The target is a VapC toxin family PIN domain ribonuclease from Anaerolineales.

Target sequence: MKKTLLDSSFLFALINQKDANHAACVAVARDTMLHKTILVTVIPETCYLLHRWLGHGVMRAFIQNLQDPIWQIEQIQPQDWARVDELLTQYADARLDLVDATLVAAAERLNIETILTLDQRDFRLIRPKHVEYFSILPEQK

Starting nanobody, numbered sequentially: QVQLVESGGGLVQAGGSLRLSCAASGFLFYLSNMYWYRQAPGKEREWVAAIYWDGDSTEYADSVKGRFTISRDNAKNTVYLQMNSLKPEDTAVYYCYVKLGRDYWGQGTQVTVSA

The two are predicted to dock like this:
Amino acid sequence: MKKTLLDSSFLFALINQKDANHAACVAVARDTMLHKTILVTVIPETCYLLHRWLGHGVMRAFIQNLQDPIWQIEQIQPQDWARVDELLTQYADARLDLVDATLVAAAERLNIETILTLDQRDFRLIRPKHVEYFSILPEQK
Amino acid sequence: QVQLVESGGGLVQAGGSLRLSCAASGFLFYLSNMYWYRQAPGKEREWVAAIYWDGDSTEYADSVKGRFTISRDNAKNTVYLQMNSLKPEDTAVYYCYVKLGRDYWGQGTQVTVSA
């Protein structure tokens, strides 16, 4: 079973049935060979987007589904913050966002090579310590 | 709010058929496994059927295999139980169920099968 981290763009498209990428994200989310991990910092960002664009009811439905054990929720660990600090400094010119930096730090700590995201360009700019580059799903982003 | 509402129960003669429905709301239905349970008077609640979100695969209790079919309509957020060749021992309150960290049950619908 391959470990993956989900970002907010993937989750938003998974939940928004009118999104052009919805079907691709559902197919990835249903793949039982993938272990799906949501970093805690991704949750408020996802909720903000869901509330703003799809309404309070959809945001609440997302929270209900997070209780399903298919979604492993990962916490930020104390050592992640030192790595986040380095990443934000290293990628200051690219204006690397905090949530993305936490995803990179967590991926390095957990030895996770695959990011579930629609923002392929953002993650291709990052050179993580544990692999040459992240694998990105769904592929046709 | 998670909400599950069953319908379609009733009185039927042995050998007959019924179709139960469960309308679901308050969660992402198409990403959830759905279940039917039943409870006969004086007995413990027992599992009847499951339909899984990972390709809509299904499972059944031995006592209902070949007679009952679970299905779902993700566009309508509804799960169904088609019950054929009904027997008096199928008499029970039938419950729709989902587990999302906590157990969520509908109010149930009565099925009564007369000899």

All structures and binding effects here are computed, not measured.

## Mutant 1

Changing the binder's phenylalanine 27 to tryptophan, leucine 28 to methionine and tryptophan 53 to tyrosine is predicted to destabilize the complex. In the parent, Leu28 in CDR1 rests against target Ile15, Ala61 and Asn65, and Trp53 in CDR2 against target Ala29, Arg30 and Ile70. The mutant cannot be placed reliably, and no single mutation can be blamed.

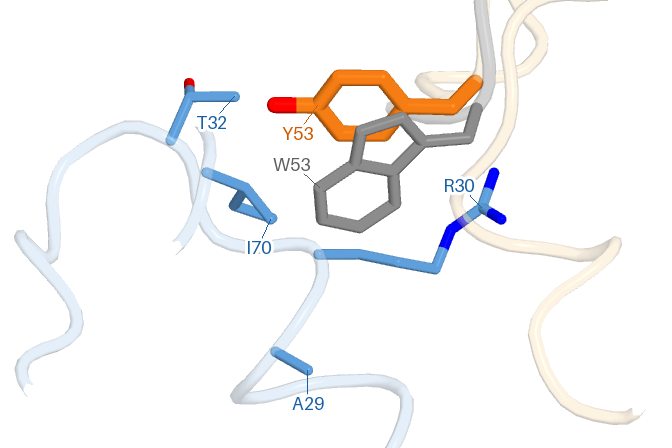
Tryptophan 53 (old side chain, gray) to tyrosine (new, orange), with target Ala29, Arg30 and Ile70 (blue). Dashes in these pictures mark polar contacts in a single prediction; the text follows the consensus of the predictions, so the two can differ.

## Mutant 2

Leucine 28 to isoleucine with tryptophan 53 to tyrosine comes out ahead in the prediction and becomes the parent. Both positions keep their backbone hydrogen bonds, to target Asn65 and Arg30 respectively. Ile28 loses target Ile15, while Tyr53 trades target Ala29 for Thr32. These shifts do not reveal which mutation helps.

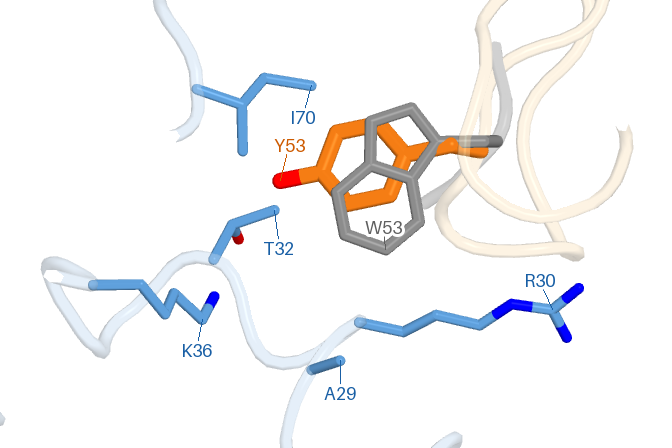
Tryptophan 53 to tyrosine, near target Arg30, Thr32 and Ile70.

## Mutant 3

Aspartate 54 to glutamate is expected to enhance affinity and is kept. Asp54 only grazes target Arg30, whereas Glu54 lies against it and forms a salt bridge with target Lys36, probably thanks to its longer reach. Binder Asp56 also gains a salt bridge to target Arg30, though binder Tyr104 loses its hydrogen bond to target Gln64.

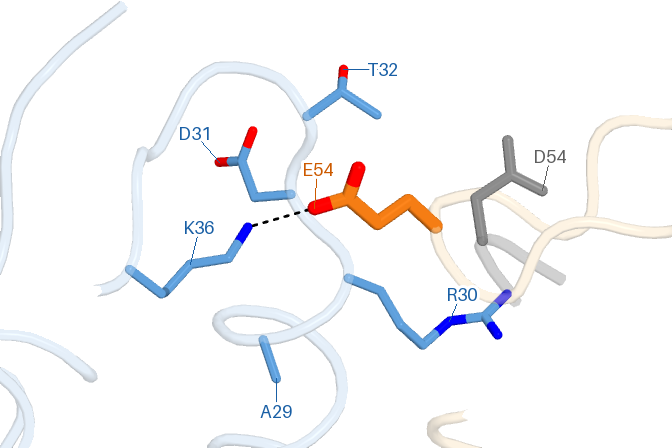
Aspartate 54 to glutamate, beside target Arg30 and Lys36.

## Mutant 4

Together, leucine 31 to methionine, tyrosine 53 to phenylalanine and aspartate 56 to asparagine leave predicted affinity about level, so the parent stays. Met31 preserves the packing against target Leu14 and Trp71. Neutral Asn56 gives up the salt bridge to target Arg30, and binder positions 32 and 53 lose hydrogen bonds. The contacts do not explain why this costs so little.

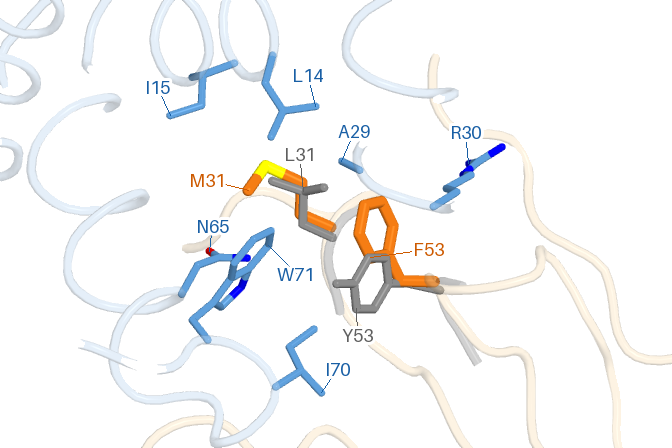
Tyrosine 53 to phenylalanine and leucine 31 to methionine, with target Leu14, Arg30 and Trp71.

## Mutant 5

Phenylalanine 27 to glycine is predicted to destabilize the complex severely. Phe27 only brushes target Ala61, Gln64 and Asn65, yet the mutant has no dependable binding mode. The ring may support the shape of CDR1, which a flexible glycine would loosen.

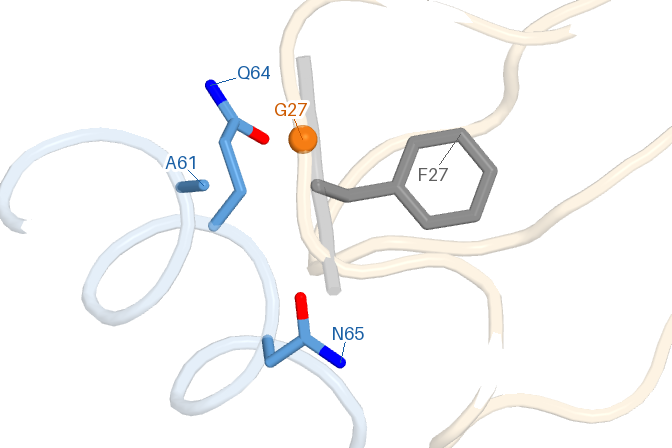
Phenylalanine 27 to glycine, overlaid on the parent's pose near target Ala61, Gln64 and Asn65.

## Mutant 6

With tyrosine 30 to histidine, the mutant comes out ahead in the prediction and replaces the parent. His30 retains the hydrogen bond to the target's Leu14 backbone and the contact with target His22, and adds packing against target Ile15 and Gln17. A smaller ring that still donates a hydrogen bond seems to fit better.

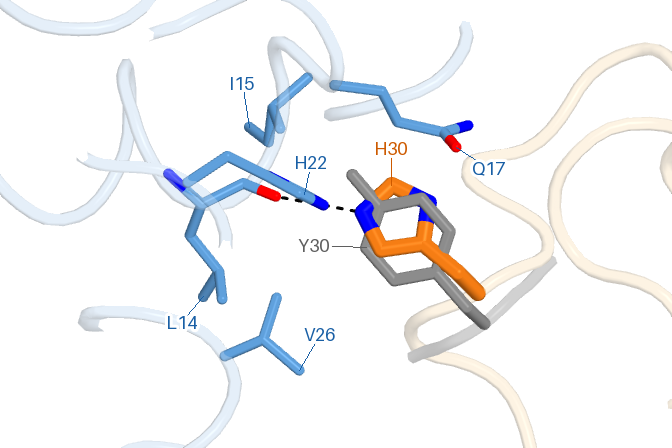
Tyrosine 30 to histidine, among target Leu14, Ile15, Gln17 and His22.

## Mutant 7

Combining tyrosine 53 to tryptophan, lysine 99 to arginine and leucine 100 to phenylalanine is predicted to stabilize the complex, and all three carry forward. Tyr53 in this parent lies against target Ile70 and Trp71, and Trp53 extends that to Ala29 and Arg30. In CDR3, Leu100 meets target Gln64, while Phe100 also covers target Asn65, Gln67 and Asp68. Arg99 makes no lasting contact, so the larger rings are the likelier contributors, although the mutations are not separated here.

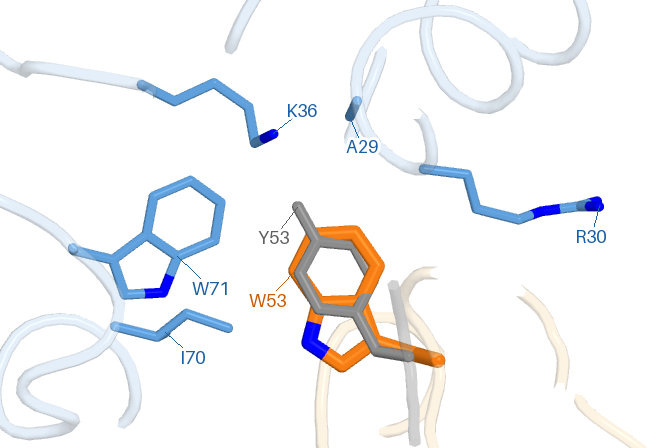
Tyrosine 53 to tryptophan, with target Ala29, Arg30, Ile70 and Trp71.

## Mutant 8

Phenylalanine 27 to tryptophan, now alone, is expected to reduce affinity sharply. The parent's Phe27 sits against target Gln64, but the mutant's placement is uncertain. Since glycine also fares badly, this position appears sensitive to both added and removed bulk.

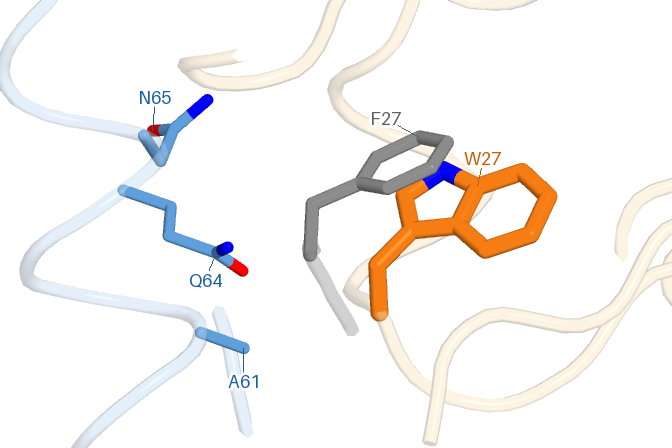
Phenylalanine 27 to tryptophan, beside target Ala61, Gln64 and Asn65.

## Mutant 9

Isoleucine 28 to glutamate comes out far behind in the prediction. Ile28 now nestles among target Ile15, Ala61, Phe62 and Asn65, a largely nonpolar patch. No trustworthy pose emerges for the mutant, plausibly because burying a charge there is costly.

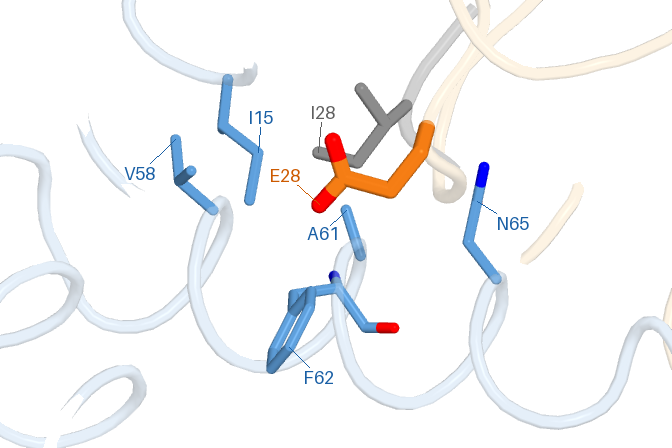
Isoleucine 28 to glutamate, overlaid on the parent's pose with target Ile15, Ala61, Phe62 and Asn65.

## Mutant 10

Mutating histidine 30 to phenylalanine is expected to reduce affinity. Phe30 still fits against target Leu14, Gln17 and His22, but cannot donate the hydrogen bond to the Leu14 backbone that histidine and tyrosine provide. That loss is a likely cause, though binder Tyr104 also loses its restored bond to target Gln64.

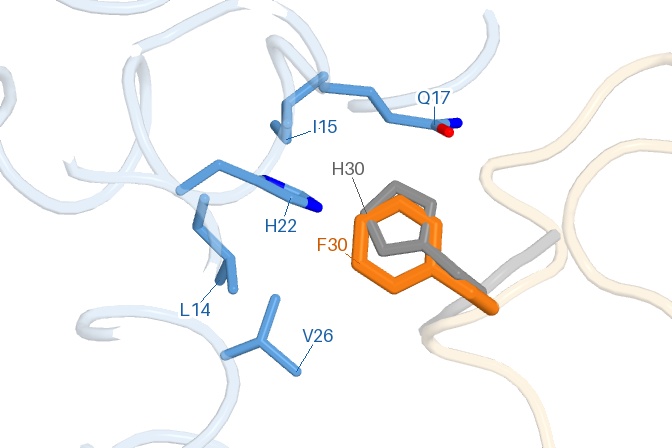
Histidine 30 to phenylalanine, near target Leu14, Gln17 and His22.

## Mutant 11

Reverting glutamate 54 to aspartate is predicted to destabilize the complex. Asp54 settles against target Arg30, giving up the salt bridge to target Lys36 and the contact with target Ile70. Binder Trp53 also parts from target Trp71. As in mutant 3, the acid's length appears to matter.

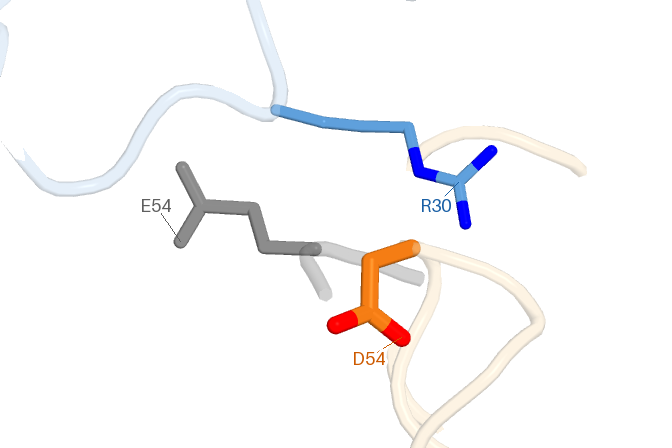
Glutamate 54 to aspartate by target Arg30, with the parent overlaid on the mutant's pose.

## Mutant 12

A mutant carrying phenylalanine 27 to valine, tryptophan 53 to phenylalanine and phenylalanine 100 to leucine comes out behind in the prediction. Each smaller side chain loses packing: Val27 with target Gln64, Phe53 with target Ile70 and Trp71, and Leu100 with target Gln67. Reduced coverage may explain the result, but each mutation's share is unknown.

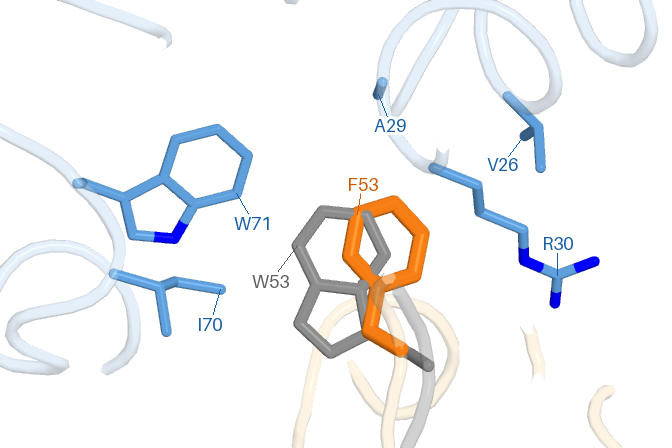
Tryptophan 53 to phenylalanine, with target Ala29, Arg30, Ile70 and Trp71.

## Mutant 13

Pairing phenylalanine 27 to tyrosine with isoleucine 28 to histidine is expected to reduce affinity greatly. Without a reliable pose, the new contacts are unknown. Polar His28 may suit the target's Ile15 and Phe62 patch poorly, but Tyr27 could also be responsible.

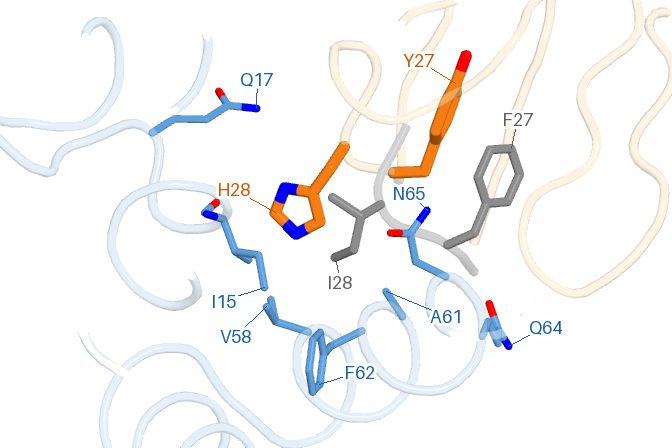
Isoleucine 28 to histidine and phenylalanine 27 to tyrosine, near target Ile15, Phe62 and Gln64.

## Mutant 14

Glycine 55 to leucine makes little difference to predicted stability and is not kept. The backbone hydrogen bond between Gly55 and target Arg30 disappears, and Leu55 merely skims target Thr32, suggesting that this bond is dispensable.

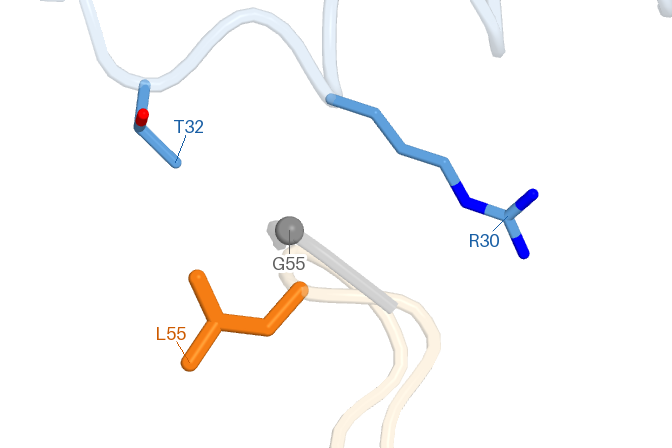
Glycine 55 to leucine, beside target Arg30 and Thr32.

## Mutant 15

Tryptophan 53 to phenylalanine plus glutamate 54 to tryptophan is predicted to destabilize the complex strongly. The mutant has no well-defined placement. It shrinks the ring covering target Ile70 and Trp71 and removes the charge paired with target Lys36, and either change could contribute.

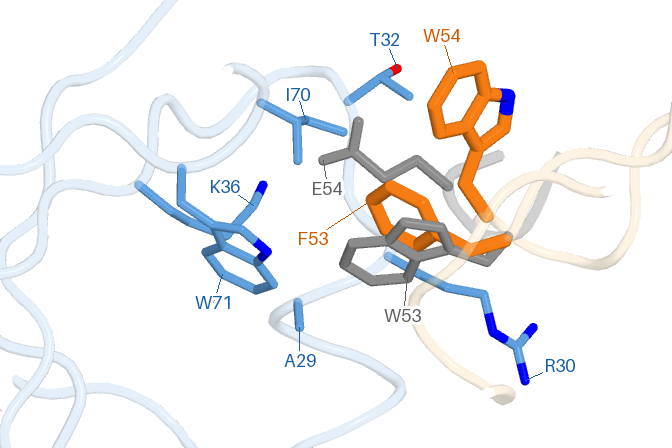
Glutamate 54 to tryptophan and tryptophan 53 to phenylalanine, overlaid on the parent's pose with target Lys36, Ile70 and Trp71.

## Mutant 16

On its own, tryptophan 53 to tyrosine comes out behind in the prediction. Tyr53 gains a backbone hydrogen bond to target Arg30 but loses target Ala29 and Trp71, so tryptophan's broader ring seems preferable. The gain in mutant 2 may therefore come from Ile28, although the surrounding sequence differs.

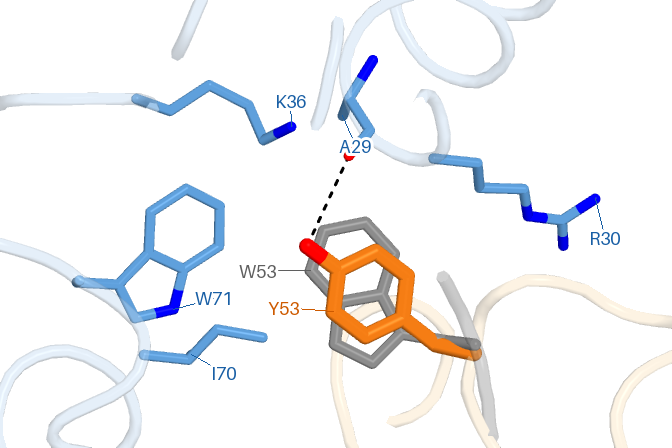
Tryptophan 53 to tyrosine, among target Ala29, Arg30, Ile70 and Trp71.

## The resulting design

The best design is mutant 7, which carries Ile28, His30, Glu54, Arg99 and Phe100, with the original Trp53 restored. It comes out far ahead of the start in the prediction, and its modelled interface is moderately confident.

Final sequence: QVQLVESGGGLVQAGGSLRLSCAASGFIFHLSNMYWYRQAPGKEREWVAAIYWEGDSTEYADSVKGRFTISRDNAKNTVYLQMNSLKPEDTAVYYCYVRFGRDYWGQGTQVTVSA

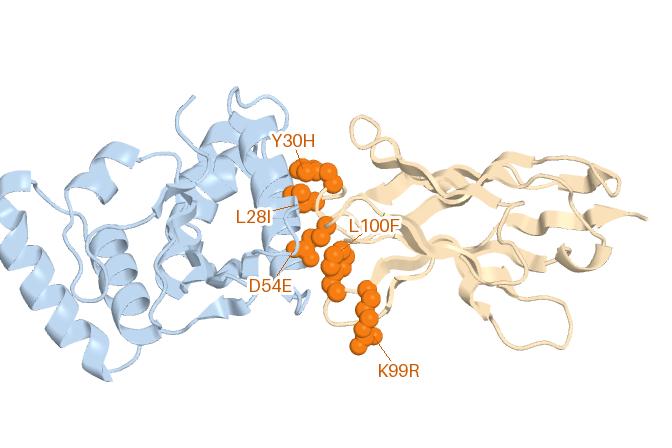
The whole final complex, with the target pale blue, the binder pale orange and side chains that differ from the start as orange spheres.

In CDR1, the predictions favor phenylalanine at 27, a branched nonpolar residue at 28 against target Ile15, Ala61 and Phe62, and histidine at 30 to bond with the target's Leu14 backbone. In CDR2, they favor tryptophan at 53 across target Ala29, Arg30, Ile70 and Trp71, and an acid at 54 long enough to reach target Lys36. Binder Phe100 appears useful along target Gln64 to Asp68, though it is never tested alone.

The predictions argue against glycine or tryptophan at binder position 27, an acid at 28, a ring unable to hydrogen bond at 30, and smaller side chains at 53 or 54.